The target was a bacterial ParE-like toxin domain-containing protein.

Target sequence: MKSSVTKTFRKRLSELPKSIQEQAVKAYALWKKDPYHPSLQFKRVSQRQPIYSARVTISYRVLGLLESNHIYWYWIGTHDEYDELLKRM

Starting nanobody (VHH), numbered sequentially along the chain: QVQLVESGGGLAQAGGSLRLSCAASGRTFDIEAMAWFRQPPGKEREFVAAGRTDDDSTYYADSVKGRFTISRDNAKNTVYLQMNSLKPEDTAVYYCAALAIDPSDPLLPRRYWGQGTQVTVSS

A model of the two together, with the target as the first chain:
């Protein structure tokens, strides 16, 4: 499965603490090897669009849009922000 | 509102080359990435190549790596696909795609598709 990150994702990531940035890099590397590793909790979270989430840390989540075996990681945020987004889905 | 128009398709012989273009218009500043997909006869649409609008990162399907090159002209909001060493297996309708994200609504990523351009490679 191929993937890329959006400019919005890179901007949001750059504004987070360095420790979170490092953990995001580690989570991305793990996802490329084994996207269904239990620690990632990689799963589809929207019925309307093929939007997937994954766990970076206990406190941080990412969203990606899957299309034809390519995922675009377009959002990263805190677990609280993520929960609020999911309530609107 | 983003509109995508592909051009440059046509007939080629095996070993030949074609260059596809995709021009974007409308609200193009929201575009995060542009990509090429293709749909071979009787098969599902498959990824070919992608490039981001804010750096030189590019990605290719294994089947085209080394033969196809994606590039872009940000001033013209246009992405290109240079297709070299064409094979009959490359025969497909080629589609341009754009991913646009409005920062005010991250739950509604928008994907836009062109109408497609036919590429036919004869042996």

All structures and shifts in binding described here came from computer predictions of each variant's interface, not from measurements.

The first step made the change p.Leu108Ala in CDR3 of the binder. The starting design could not be placed on the target with confidence, so Leu108 had no contacts to describe. Predicted affinity rose sharply, and this variant became the template, the design on which further changes were made. In the resulting pose, Ala108 only grazed the target's Gln49. So slight a contact could hardly explain the gain, and a likelier reading was that the bulkier leucine had kept CDR3 from settling against the target.

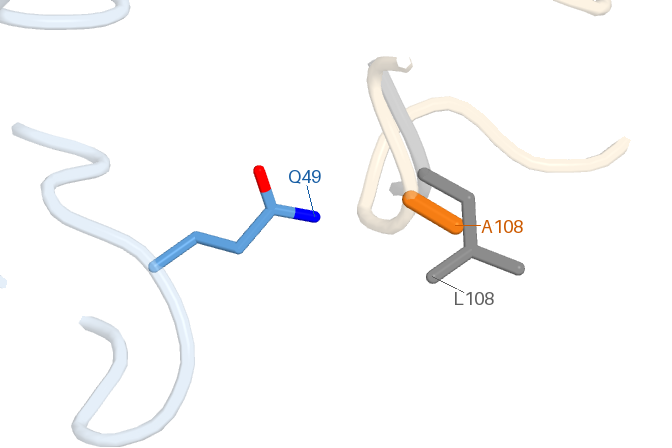
The change p.Leu108Ala beside Gln49, with the old side chain in gray, the new one in orange and the target's residues in blue. Throughout, dashed lines are the polar contacts of just the one model drawn; some don't hold up in repeat predictions, and the text doesn't count them.

Step 2 tried p.Pro106Asp, also in CDR3. Pro106 made a backbone hydrogen bond to the target's Tyr74 and packed against its Trp75 and Leu85. Predicted affinity fell, and the change was dropped. Asp106 kept none of those contacts and merely brushed the target's Arg88. The whole pose shifted, with the binder's Glu32 losing its hold on the target's Thr8 while new hydrogen bonds formed to the target's Lys7 and Ser4. A charged carboxylate was probably a poor match for the nonpolar patch that the proline had covered.

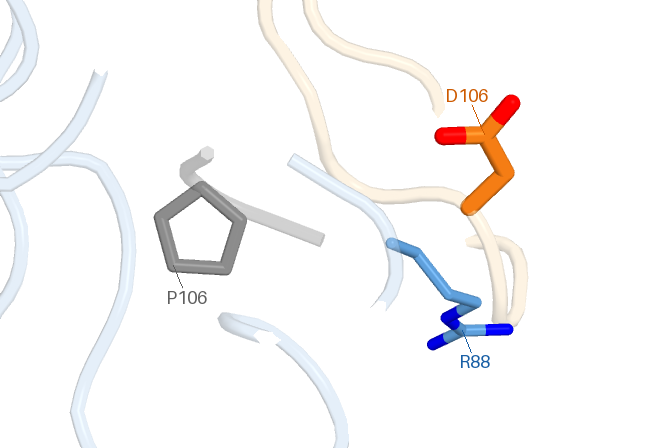
The change p.Pro106Asp with the target's Arg88, the old binder laid onto the new pose.

In step 3, p.Leu99Phe replaced a CDR3 leucine that rested against Tyr72, on a strand of the target. The result was a decrease in predicted affinity, and the template stayed as it was. Phe99 touched more of the target, reaching Leu65 and Glu67 as well as Tyr72, and the binder's Pro109 gained a contact with the target's Tyr74. These additions did not explain the loss, though the rigid ring may have fitted the space less comfortably than leucine.

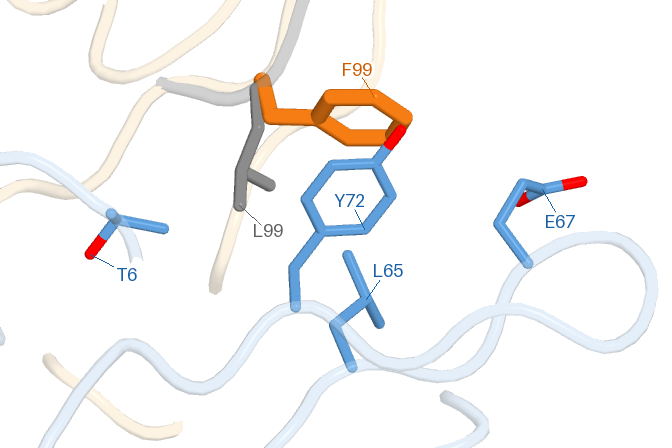
The change p.Leu99Phe with the target's Thr6, Leu65, Glu67 and Tyr72.

Step 4 combined p.Phe29Ser+p.Arg52Gln+p.Asp55Thr. In CDR1, Phe29 had only a glancing contact with the target's Lys7. In CDR2, Arg52 packed against the target's Val5 and Thr6 but lay close to the like charge of its Arg10, while Asp55 formed a salt bridge with that same arginine. Predicted affinity increased, and all three changes entered the template.

Gln52 now hydrogen-bonded to the target's Ser4 and to the backbone of its Val5. Ser29 and the nearby binder residue Ile31 both made backbone hydrogen bonds to the target's Lys7. Thr55 hardly reached Arg10, so that salt bridge was gone, as was one between the binder's Asp62 and the target's Lys2. Relief of charge repulsion and better hydrogen bonding plausibly outweighed these losses, but this step alone could not divide the credit among the changes.

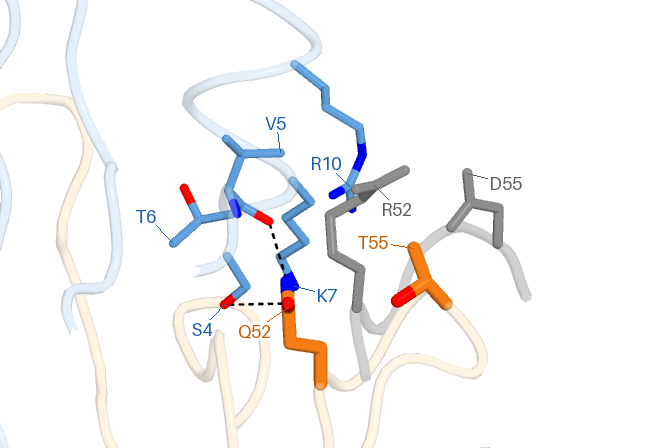
The changes p.Arg52Gln+p.Asp55Thr with the target's Ser4, Val5, Thr6, Lys7 and Arg10.

Step 5 introduced p.Ser104Gln at a CDR3 position that had no lasting contact with the target. Predicted affinity was essentially unchanged, so serine stayed. Gln104 found no steady partner either, although the binder's Leu107 picked up a contact with the target's Ile51. With neither side chain engaged, the choice between these polar residues seemed to matter little.

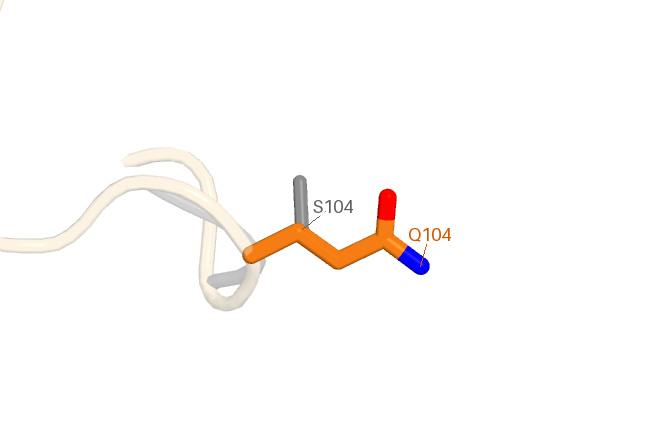
The change p.Ser104Gln, with no target residue near enough to be drawn.

Step 6 made p.Glu32Arg in CDR1. Glu32 sat where a loop of the target ran into a helix, packing against Thr6 and Lys7 and hydrogen-bonding to the backbone of Lys7 and Thr8 and to the Thr8 side chain. Predicted affinity fell steeply, and the template kept its glutamate. The variant could no longer be posed with confidence, so it had no new contacts to examine. Exposed backbone amides at the start of a helix favor hydrogen-bond acceptors. Arginine's side chain is a donor, and it would also have brought bulk and positive charge near the target's Lys7 and Arg10, any of which could have spoiled the fit.

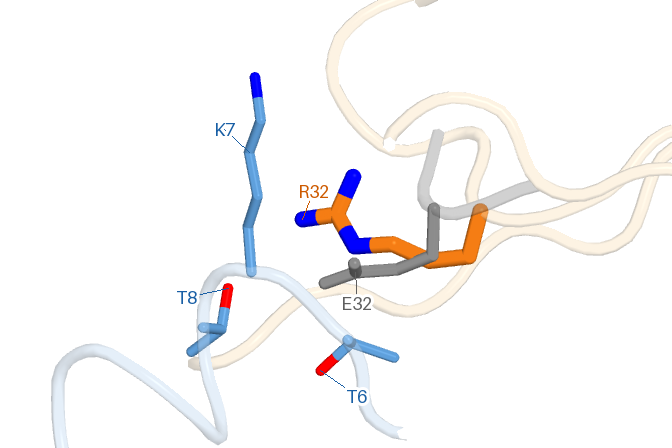
The change p.Glu32Arg with the target's Thr6, Lys7 and Thr8.

Step 7 applied p.Leu99Phe to the current template, in which Leu99 packed against both Leu65 and Tyr72 of the target. As in step 3, predicted affinity decreased and leucine was retained. Phe99 held on to Tyr72 but traded Leu65 for Glu67. The binder's Glu32 and Asp62 gained contacts, while its Gln52 lost the hydrogen bond to the target's Ser4, and its Phe47 and Tyr59 came away from the target's Ser68 and His70. The same outcome on two templates suggested that this site suited a branched aliphatic side chain better than a larger ring.

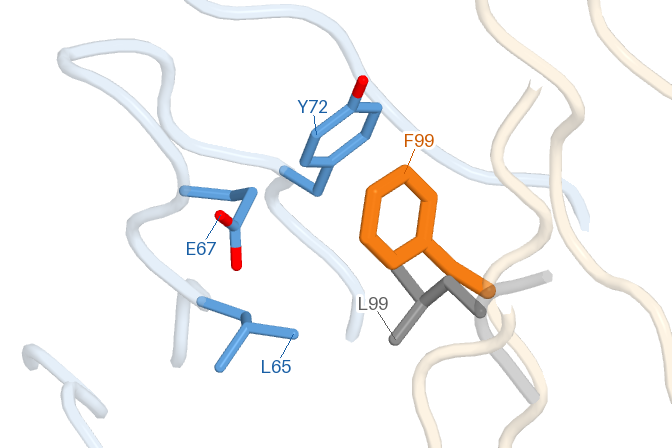
The change p.Leu99Phe with the target's Leu65, Glu67 and Tyr72.

In step 8 the change was p.Pro109Thr, in CDR3. Pro109 made a backbone hydrogen bond to the target's Gln49 and packed against its Gln49, Ile51 and Leu65. Predicted affinity held level, and the change was not adopted. Thr109 still hydrogen-bonded to Gln49 and packed against the target's Leu65 and Tyr74. Nearby, the binder's Asp105 formed a salt bridge with the target's Arg88, and the backbone of its Leu107 bonded to Gln49. The loop appeared to have exchanged one set of contacts for another of similar worth.

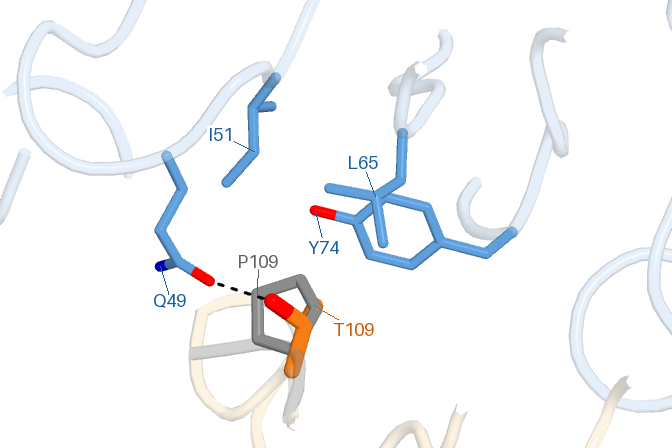
The change p.Pro109Thr with the target's Gln49, Ile51, Leu65 and Tyr74.

Step 9 tested p.Ile31Phe in CDR1, where Ile31 engaged the target only through a backbone hydrogen bond to Lys7. Predicted affinity went down, and isoleucine stayed. Phe31 made the same bond, so the contacts offered no explanation. One possibility was that the isoleucine side chain supported the shape of CDR1 in a way the aromatic ring did not.

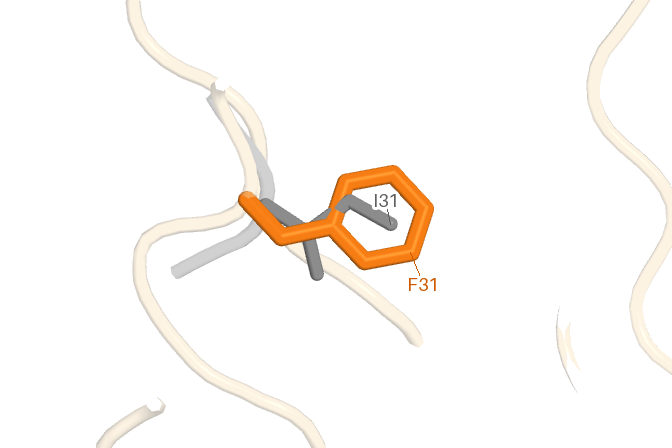
The change p.Ile31Phe, with no target residue close enough to be shown.

Step 10 brought together p.Thr53Tyr+p.Asp54Glu+p.Pro109Gly. In CDR2, Thr53 lightly touched the target's Lys7, and Asp54 packed against Lys7 and formed a salt bridge with the target's Arg10. In CDR3, Pro109 lay against the target's Gln49, Ile51 and Leu65. A large fall in predicted affinity followed, and none of the three was kept.

Tyr53 had no stable contact, Glu54 preserved the salt bridge and the packing, and Gly109 only skimmed Gln49. CDR1 also loosened, as Ile31 lost its hydrogen bond to the target's Lys7 and Glu32 lost contacts with Lys7 and the backbone of Thr8. Larger CDR2 residues may have disturbed the neighboring CDR1, or glycine may have left CDR3 too flexible, but no single change could be blamed.

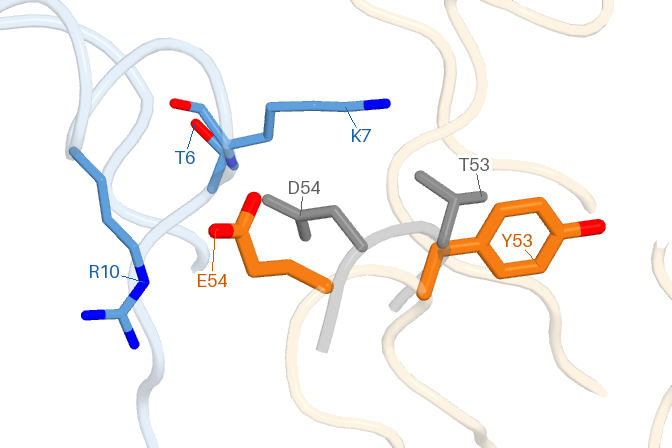
The changes p.Thr53Tyr+p.Asp54Glu with the target's Thr6, Lys7 and Arg10.

Step 11 made p.Ala33Val at a CDR1 position that packed against the target's Tyr72. Predicted affinity rose, and the variant became the new template. Val33 lay against the same ring, which the binder's Gln52 now touched too, and the binder's Leu107 reached the target's Leu86. Valine's extra methyl groups probably filled the space beside the tyrosine more snugly.

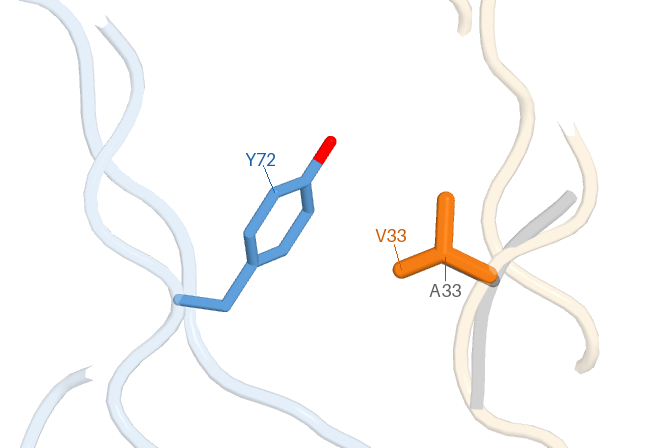
The change p.Ala33Val with the target's Tyr72.

In step 12, p.Gln52Asn shortened a CDR2 side chain that hydrogen-bonded to the target's Ser4 and Val5 backbone and packed against its Tyr72. This lowered predicted affinity, so glutamine remained. Asn52 kept the bonds to Ser4 and Val5 but no longer touched Tyr72. The hydrogen bonds alone were apparently not enough, and the position seemed also to need the reach to pack against the surrounding surface.

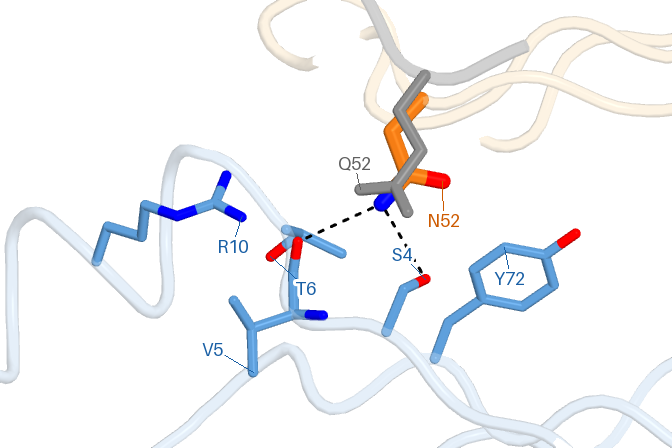
The change p.Gln52Asn with the target's Ser4, Val5, Thr6, Arg10 and Tyr72.

Step 13 combined p.Val33Ala+p.Gln52Phe+p.Thr55Asp. In the template, Val33 and Gln52 both touched the target's Tyr72, Gln52 also bonded to its Ser4 and Val5, and Thr55 was at the very edge of contact with its Arg10. Predicted affinity decreased greatly, and the set was discarded.

Ala33 still touched Tyr72, while Phe52 packed against the target's Ser4, Val5 and Thr6 without hydrogen-bonding to them. Asp55 regained its salt bridge with Arg10, but the binder's Asp54 lost its own, so the arginine had simply switched partners. Undoing step 11 probably cost something, and burying a polar strand edge under a nonpolar ring may have cost more, though the shares could not be separated.

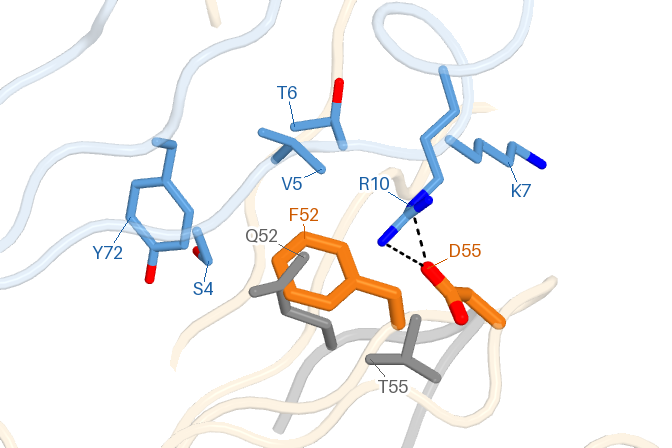
The changes p.Gln52Phe+p.Thr55Asp with the target's Ser4, Val5, Thr6, Lys7, Arg10 and Tyr72.

Step 14 made p.Gln52Arg alone, putting the starting residue in place of the glutamine that contacted the target's Ser4, Val5 and Tyr72. Predicted affinity fell by a wide margin, and the template was left alone. Arg52 bonded to Ser4 and packed against Val5, but it lost the Val5 backbone bond and the Tyr72 contact and again sat near the target's positively charged Arg10. Repulsion was a likely contributor. This isolated reversal also suggested that p.Arg52Gln had supplied at least part of the gain in step 4.

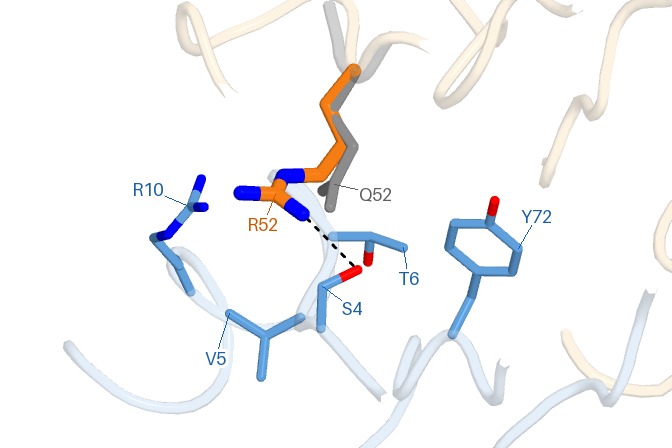
The change p.Gln52Arg with the target's Ser4, Val5, Thr6, Arg10 and Tyr72.

Step 15 tried p.Pro109Ser on the CDR3 proline that bonded to the target's Gln49 and packed against its Gln49, Ile51 and Leu65. There was no appreciable movement in predicted affinity, and proline was kept. Ser109 hydrogen-bonded to Gln49 but gave up the packing. As with threonine, the binder's Asp105 paired with the target's Arg88 and its Leu107 bonded to Gln49, and here its Ile101 also reached the target's Leu65. Neighboring residues seemed able to compensate when a small polar residue took this position.

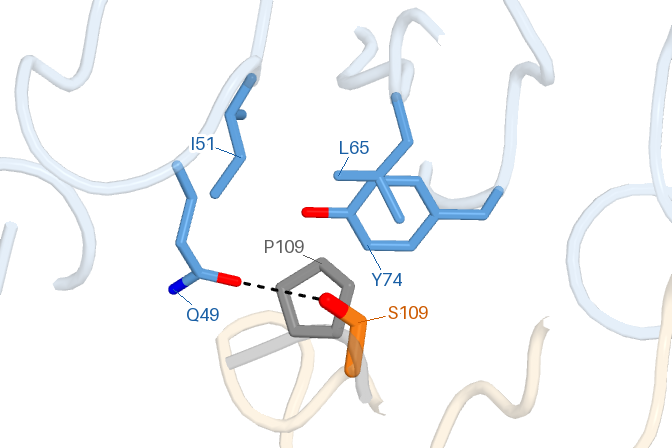
The change p.Pro109Ser with the target's Gln49, Ile51, Leu65 and Tyr74.

Step 16 introduced p.Gln52His, where glutamine was bonding to the target's Ser4 and Val5 and resting on its Tyr72. Predicted affinity stayed about the same, and the template did not change. His52 reproduced all of these contacts and also packed against the target's Ser4 and Thr6. Histidine, usually uncharged, probably stood in for glutamine because it offered both hydrogen bonding and sufficient reach, without the charge of arginine.

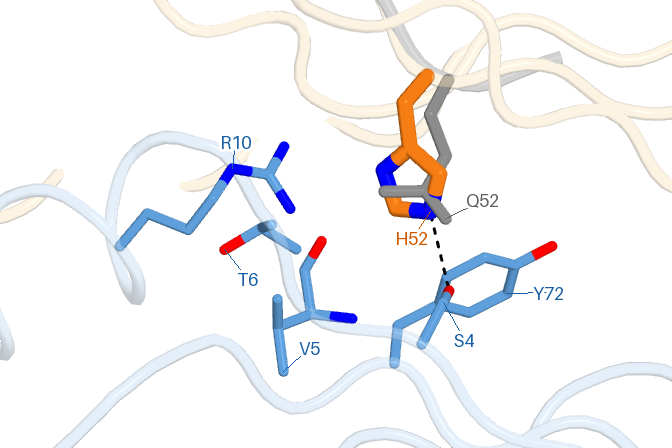
The change p.Gln52His with the target's Ser4, Val5, Thr6, Arg10 and Tyr72.

In step 17, p.Pro106Val replaced the CDR3 proline that bonded through its backbone to the target's Tyr74 and packed against its Trp75 and Leu85. The change left predicted affinity steady and was not carried forward. Val106 made the same contacts as proline. Set beside the aspartate of step 2, this implied that the site called for a compact nonpolar side chain more than for the proline ring itself.

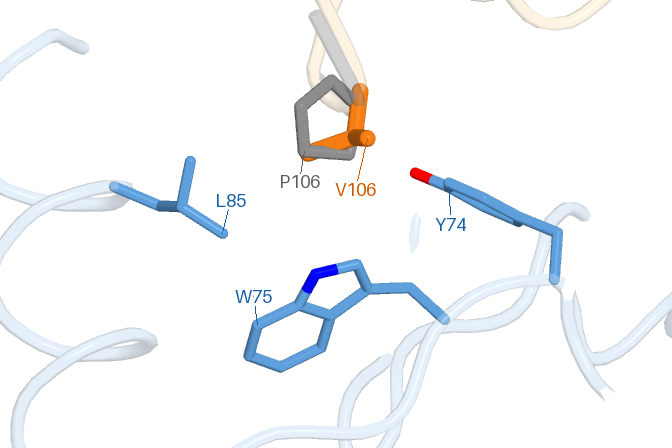
The change p.Pro106Val with the target's Tyr74, Trp75 and Leu85.

Step 18 made p.Glu32Asn in CDR1. Glu32 packed against the target's Thr6 and Lys7 and hydrogen-bonded to the Lys7 backbone and to both the backbone and side chain of Thr8. Predicted affinity increased, and asparagine joined the template. Asn32 gave up Lys7 but kept the bonds to Thr8 and added one to Thr6, against which it still packed. The binder's Gln52 moved its packing from the target's Tyr72 to Thr6, and the binder's Tyr59 and Ile101 gained contacts with the target's Ser4 and Thr8, respectively. Negative charge was evidently not required here. The shorter amide, able to both accept and donate hydrogen bonds, may have fitted more closely between the threonines.

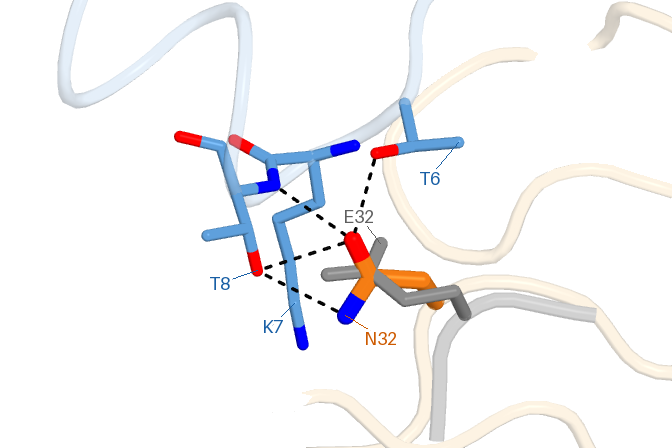
The change p.Glu32Asn with the target's Thr6, Lys7 and Thr8.

Step 19 tested p.Ile31Gly, removing the side chain of the CDR1 residue whose backbone bonded to the target's Lys7. Predicted affinity fell heavily, and the change was set aside. Gly31 had no steady contact, the binder's Ser29 lost its own bond to Lys7, and its Asn32 let go of the target's Thr6. New packing of the binder's Leu107 against the target's Ile51 and Leu86 did not make up for this. Together with step 9, the result suggested that isoleucine held CDR1 in shape, with glycine too flexible and phenylalanine a poorer fit.

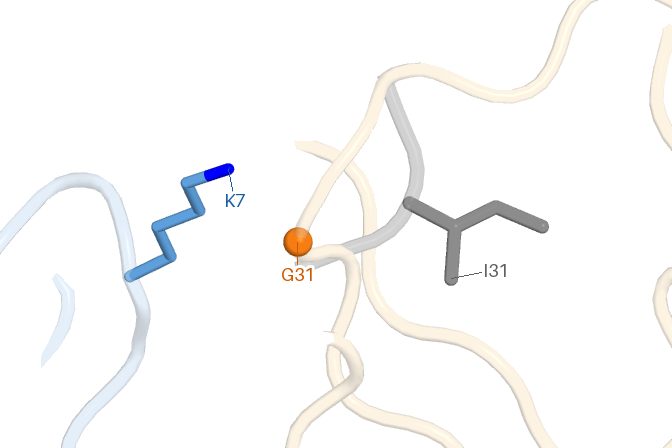
The change p.Ile31Gly with the target's Lys7, the old binder laid onto the new pose.

The best design overall was the template from step 18, which carried p.Phe29Ser+p.Glu32Asn+p.Ala33Val+p.Arg52Gln+p.Asp55Thr+p.Leu108Ala. Its predicted affinity was far higher than that of the starting design, and its interface was modelled with confidence.

Final sequence: QVQLVESGGGLAQAGGSLRLSCAASGRTSDINVMAWFRQPPGKEREFVAAGQTDTDSTYYADSVKGRFTISRDNAKNTVYLQMNSLKPEDTAVYYCAALAIDPSDPLAPRRYWGQGTQVTVSS

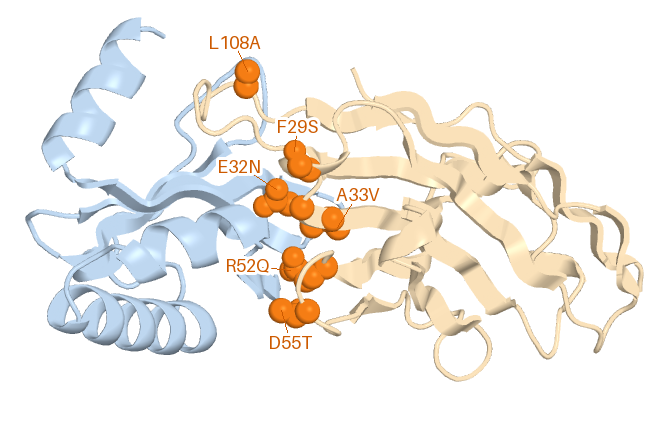
The whole final complex, with the target in pale blue, the binder in pale orange and the side chains that differ from the start as orange spheres.

Along the target's stretch from Ser4 to Arg10, the predictions favored a binder that supplied hydrogen bonds without bringing positive charge. Binder position 32 did best with a short amide bonding to Thr6 and Thr8. Position 52 needed a neutral polar residue with enough reach, glutamine or histidine, to bond to Ser4 and the Val5 backbone. The binder's Ser29 and Ile31 held the target's Lys7 through backbone bonds, and its Asp54 paired with the target's Arg10.

On the target's strands and the nearby helix, the predictions favored modest nonpolar side chains: valine at binder position 33 and leucine at 99 against Tyr72, and proline or valine at 106 against Trp75 and Leu85, with alanine rather than leucine at 108. Position 109 accepted proline, threonine or serine beside the target's Gln49, and 104 accepted serine or glutamine. Further contacts, never tested by a change, came from the binder's Phe37, Phe47, Tyr59, Ile101, Leu107 and Arg111, the last forming a salt bridge with the target's Glu67. The binder residues that the predictions argued against were arginine at 32 or 52, asparagine at 52, aspartate at 106, phenylalanine at 31 or 99, and glycine at 31.